Side-chain swaps in a minibinder against a bacterial putative amidase domain

The surface that the binder covers on this bacterial putative amidase domain is built from loops and short helical stretches. One loop offers an exposed run of backbone, next to a patch of aromatic and aliphatic side chains with charged residues around its rim. The binder is a 68-residue minibinder with four strands. All structures and outcomes described here are computed predictions, and none comes from a binding experiment.

Target sequence: MAYNRGDAVLYAEKWWNGRNPAYPSFEVDCTNFISQCLRAGGWSMTGYPNRSKGWWVRTNSWSFSWSVAHSLKWYLESSGRAQQVSKASALKQGDVICYDFEGDGRINHTTIVTAMRSGVPLVNAHTSDSRMRNWEYTDSSAYTPEIKYYFYAIT

Starting binder sequence: RDITADEALRIAKRAFRARYGASDGDYTAEVAENSPSNGVLVFFTAERDGRKIVFIYELFSPNDVRLR

In the starting model, the binder's third strand lies along the target's Ser25 to Glu27, while its first two strands and the loop between them gather around the target's Phe64. Each variant makes a single swap in the parent sequence, meaning the best design so far, and is compared with it. A swap is carried forward only if it improves on that parent.

The first variant, Pro36Val, leaves the modelled interface about as good as before. The loop proline rests against the target's Phe64 and Ser71, whereas valine meets Ser71 and Trp74. The binder's Asn34 gains a hydrogen bond to Ser71, and its Ser35 loses touch with Phe64. These gains and losses seem to cancel.

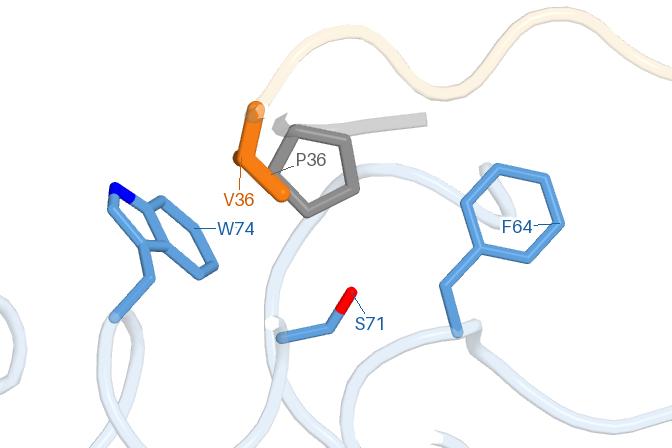
Pro36Val near the target's Phe64, Ser71 and Trp74, with the old side chain in gray, the new one in orange and target residues in blue. Each close-up shows one of several predicted models, with close polar atoms joined by dashes; the description keeps to bonds found in a majority of the models.

With Leu41His, the modelled interface improves, and this variant becomes the parent sequence. Both residues sit on the second strand and lean on the target's Phe64. A histidine ring can pair well with an aromatic neighbor, but the contacts alone do not explain the gain.

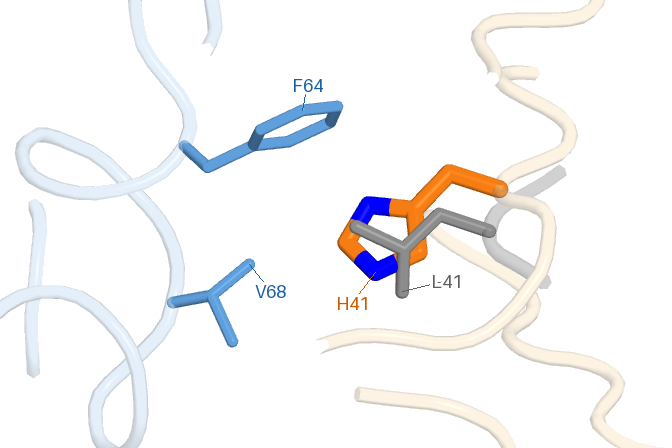
Leu41His beside the target's Phe64 and Val68.

Arg66Lys is computed to be neutral. In the current parent, this fourth-strand arginine only grazes the target's Asp104, and lysine keeps the positive charge without finding a lasting partner. There is probably little to lose here.

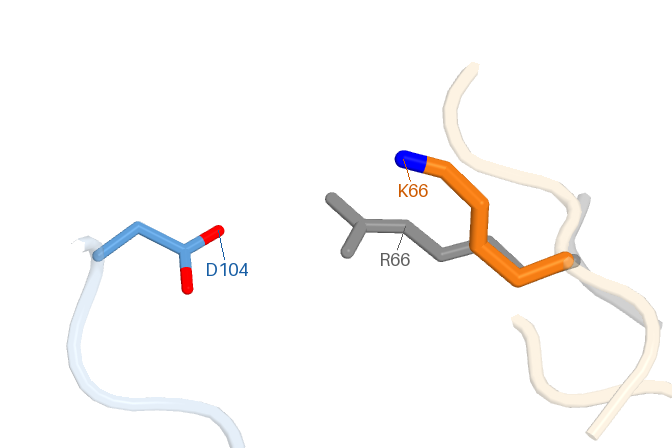
Arg66Lys and the target's Asp104.

Phe55Asp is computed to be strongly unfavorable. The phenylalanine, on the third strand, lies against the target's Glu27, but with aspartate the binder has no reliable predicted placement. A negative charge may repel Glu27, and aspartate is also a poor strand former, so the binder's own structure may suffer.

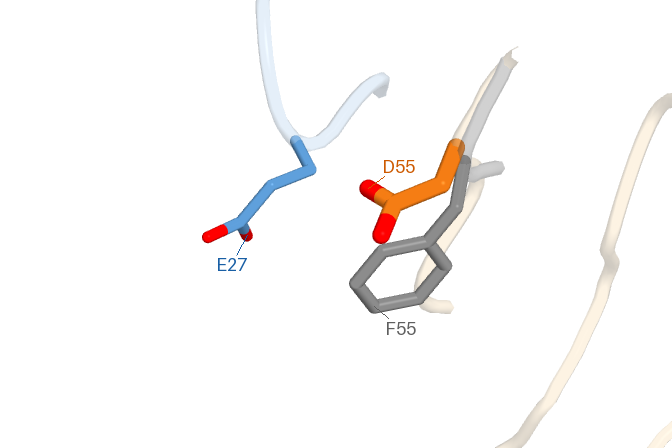
Phe55Asp, laid onto the parent's pose, with the target's Glu27.

The modelled interface deteriorates with Ile53Trp. Isoleucine, also on the third strand, touches the target's Phe26 and Glu27, while tryptophan touches Ser25 and Phe26. Although the binder's Arg51 gains a hydrogen bond to Ser25, the large ring presumably fits this stretch of loop less well.

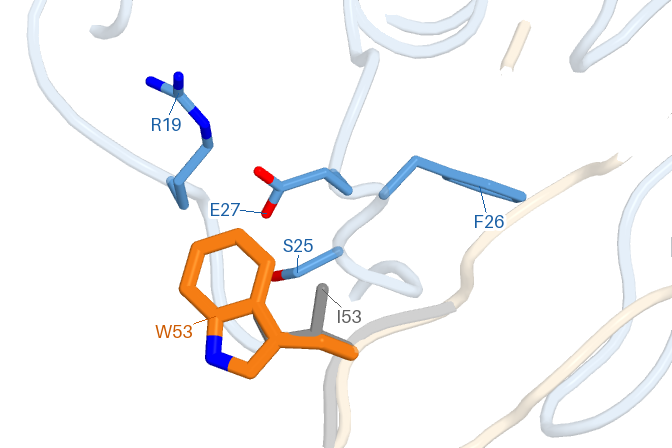
Ile53Trp with the target's Arg19, Ser25, Phe26 and Glu27.

For Glu58Asp, the computed effect is strongly unfavorable. The third-strand glutamate forms a salt bridge with the target's Arg106, and the aspartate variant cannot be placed on the target with confidence. Since the charge is unchanged, the likely problem is reach: aspartate is one methylene group shorter.

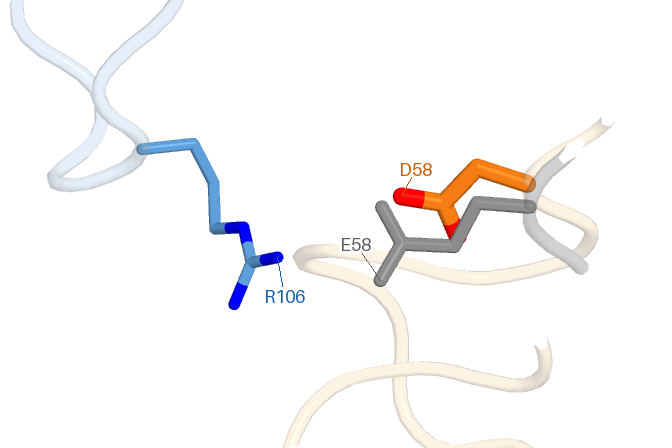
Glu58Asp, superimposed on the parent's pose, with the target's Arg106.

Val54Leu makes the modelled interface deteriorate. Either residue forms backbone hydrogen bonds with the backbone of the target's Ser25 and Glu27, and either presses its side chain against Phe26 and Trp62. With the partners unchanged, the cause is uncertain, though the space between these rings may be too tight for an extra carbon.

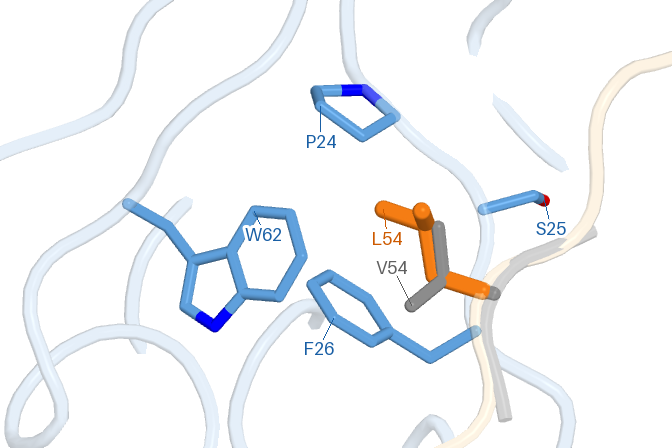
Val54Leu among the target's Pro24, Ser25, Phe26 and Trp62.

Ser37Thr makes no appreciable difference to the modelled interface. The loop serine merely brushes the target's His70 and Arg106, while the threonine's backbone makes a hydrogen bond to Arg106. Such a bond may be worth little in an exposed loop, where water competes for it.

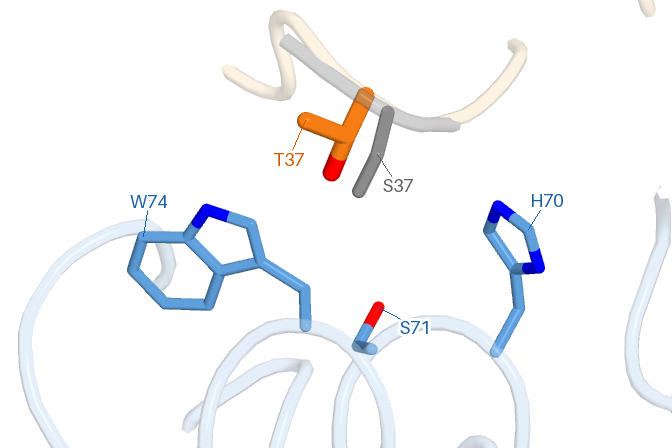
Ser37Thr near the target's His70, Ser71 and Trp74.

The swap His41Met is computed to be about even, so histidine stays. Methionine keeps the contact with the target's Phe64 and also reaches the target's Val68. That a flexible, nonpolar chain does as well suggests that a ring is not essential here.

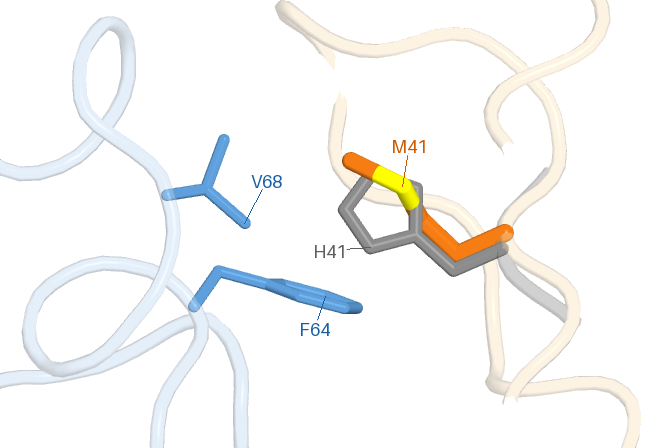
His41Met beside the target's Phe64 and Val68.

With Ser37Tyr, the modelled interface holds steady. In place of serine's faint contacts, tyrosine lays its ring against the target's Trp74 and makes a backbone hydrogen bond to Arg106. Serine, threonine and tyrosine thus perform alike, which points to a tolerant position.

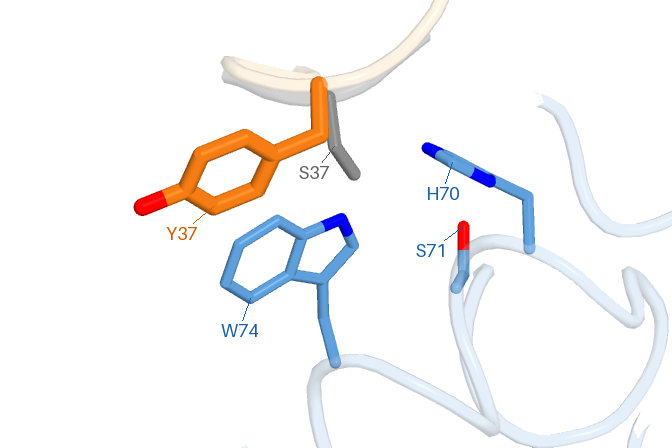
Ser37Tyr with the target's His70, Ser71 and Trp74.

Arg68Val is computed to be favorable and joins His41 in the parent sequence. The binder's terminal arginine sits close to the target's Arg106, placing like charges together. Valine removes that charge and nestles against the target's Val68, which happens to share its number. The binder's Asp64 now forms a salt bridge with Arg106, while its Arg66 forms one with the target's Glu102 and lies along Arg106. Relief of repulsion, the nonpolar contact and the new charge pairs may all contribute.

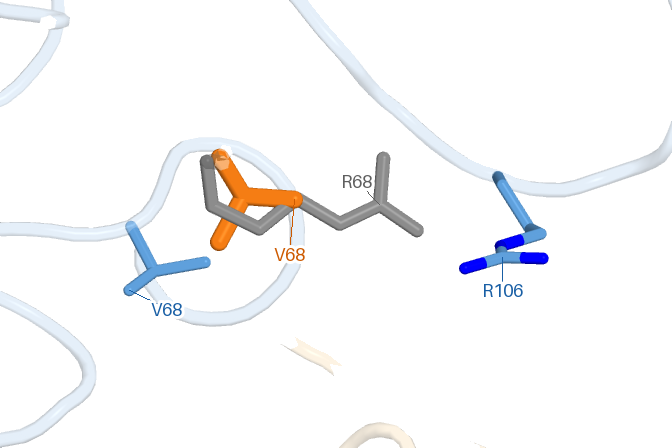
Arg68Val with the target's Val68 and Arg106.

Ile56Val causes the modelled interface to deteriorate. This third-strand isoleucine spans the target's Phe26 and Val68, but the shorter valine reaches only Phe26. The binder's Tyr20 gains a hydrogen bond to the target's Glu27, while its Pro36 and Ser37 lose contact with Ser71, Trp74 and His70. The missing methyl group probably leaves the nonpolar patch underfilled.

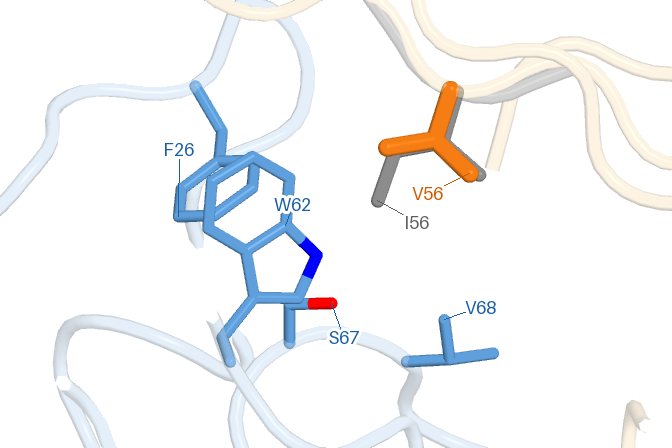
Ile56Val among the target's Phe26, Trp62, Ser67 and Val68.

The same trimming in Ile53Val is computed to be unfavorable. Valine retains isoleucine's contacts with the target's Phe26 and Glu27, yet the binder's Pro36 comes away from Phe64, Ser71 and Trp74. The link to that loop is unclear. As both a larger and a smaller residue do worse, isoleucine's size appears to suit position 53.

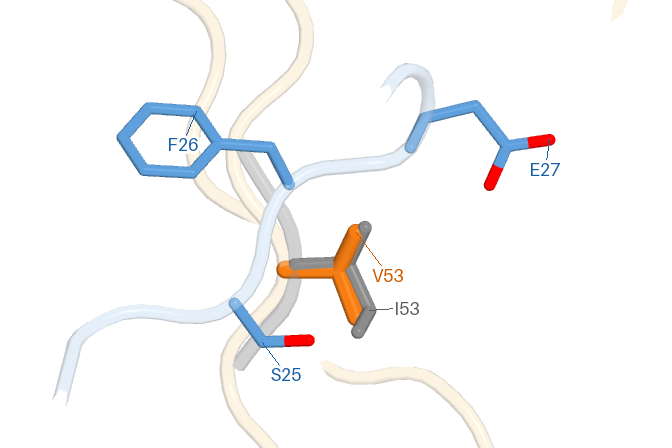
Ile53Val beside the target's Ser25, Phe26 and Glu27.

On making the swap Val54Ile, the modelled interface deteriorates. The backbone pairing and the contacts with the target's Phe26 and Trp62 persist, and the binder's Tyr20 gains a hydrogen bond to Glu27. However, the binder's Pro36 leaves Ser71, its Ser37 leaves His70, and its Arg66 loses the salt bridge to Glu102. Isoleucine keeps valine's branching but shares leucine's extra carbon, so bulk is the likelier fault in both variants.

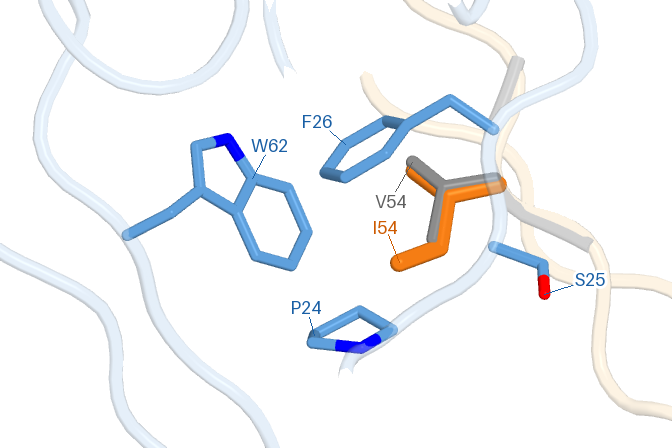
Val54Ile among the target's Pro24, Ser25, Phe26 and Trp62.

Ile56Thr proves unfavorable in the computation. Threonine hardly reaches the target's Phe26 and gives up the contact with the target's Val68. The neighboring loop also shifts: the binder's Asn38 now touches Phe64 and hydrogen-bonds to Ser71, but its Pro36 leaves both, and its Asn34 loses a backbone hydrogen bond to Ser52. Like valine, threonine seems too short, and it brings a hydroxyl group to a nonpolar site.

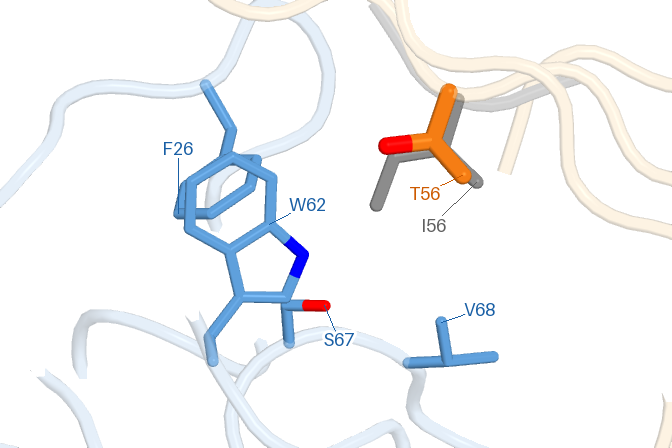
Ile56Thr among the target's Phe26, Trp62, Ser67 and Val68.

Asn34Asp leaves the modelled interface essentially level. The loop asparagine's backbone hydrogen bond to the target's Ser52 gives way to aspartate contacts with the target's Asn50 and Arg51. The binder's Pro36 moves from Ser71 and Trp74 to Ser52, its Ser35 leaves Phe64, and its Tyr20 gains a hydrogen bond to Glu27. The loop apparently has more than one comparable arrangement.

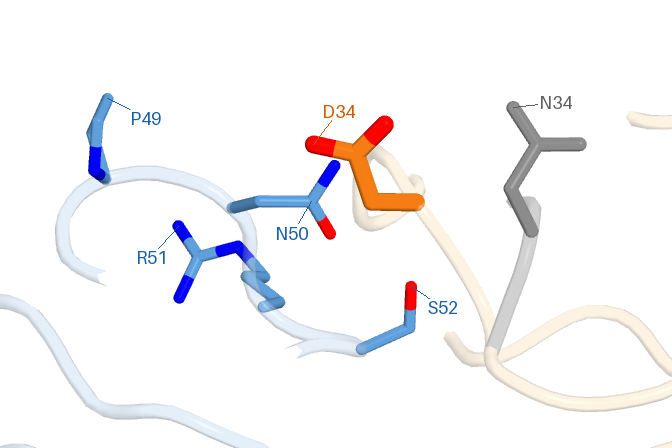
Asn34Asp, with the parent laid onto the new pose, near the target's Pro49, Asn50, Arg51 and Ser52.

The best design overall carries Leu41His and Arg68Val. Its modelled interface is greatly improved over that of the starting design and is predicted with confidence.

Final binder sequence: RDITADEALRIAKRAFRARYGASDGDYTAEVAENSPSNGVHVFFTAERDGRKIVFIYELFSPNDVRLV

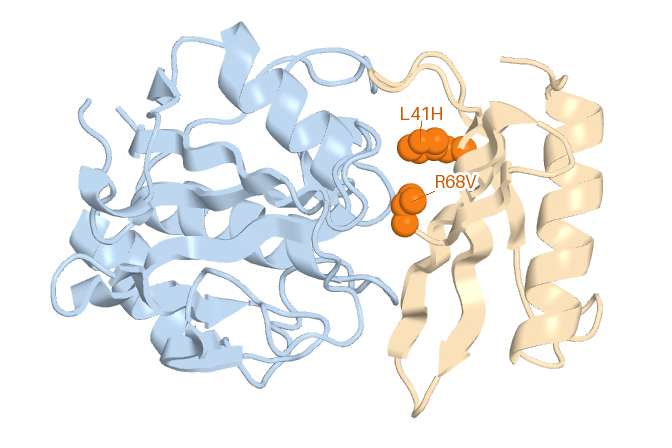
The final complex, with the target in pale blue, the binder in pale orange and the Leu41His and Arg68Val side chains as orange spheres.

The predictions favor a binder that pairs a strand with the backbone of the target's Ser25 and Glu27 and carries closely sized nonpolar side chains along it. These are isoleucine at 53, a compact valine at 54 against Phe26 and Trp62, phenylalanine at 55, and isoleucine at 56 to span the target's Phe26 and Val68. Around the target's Phe64, histidine or methionine at 41 is preferred to leucine. The binder's Phe43 also covers this ring, though it is untested. Near the target's Arg106, the models favor a full-length glutamate at 58 and an uncharged valine at 68, with the binder's Asp64 and Arg66 forming further salt bridges at the rim.

The predictions argue against extra bulk at 54, a larger or smaller residue at 53, a shorter one at 56, aspartate at 55 or 58, and arginine at 68. Loop positions 34, 36 and 37 tolerate the swaps tried, but new contacts there bring no clear predicted gain.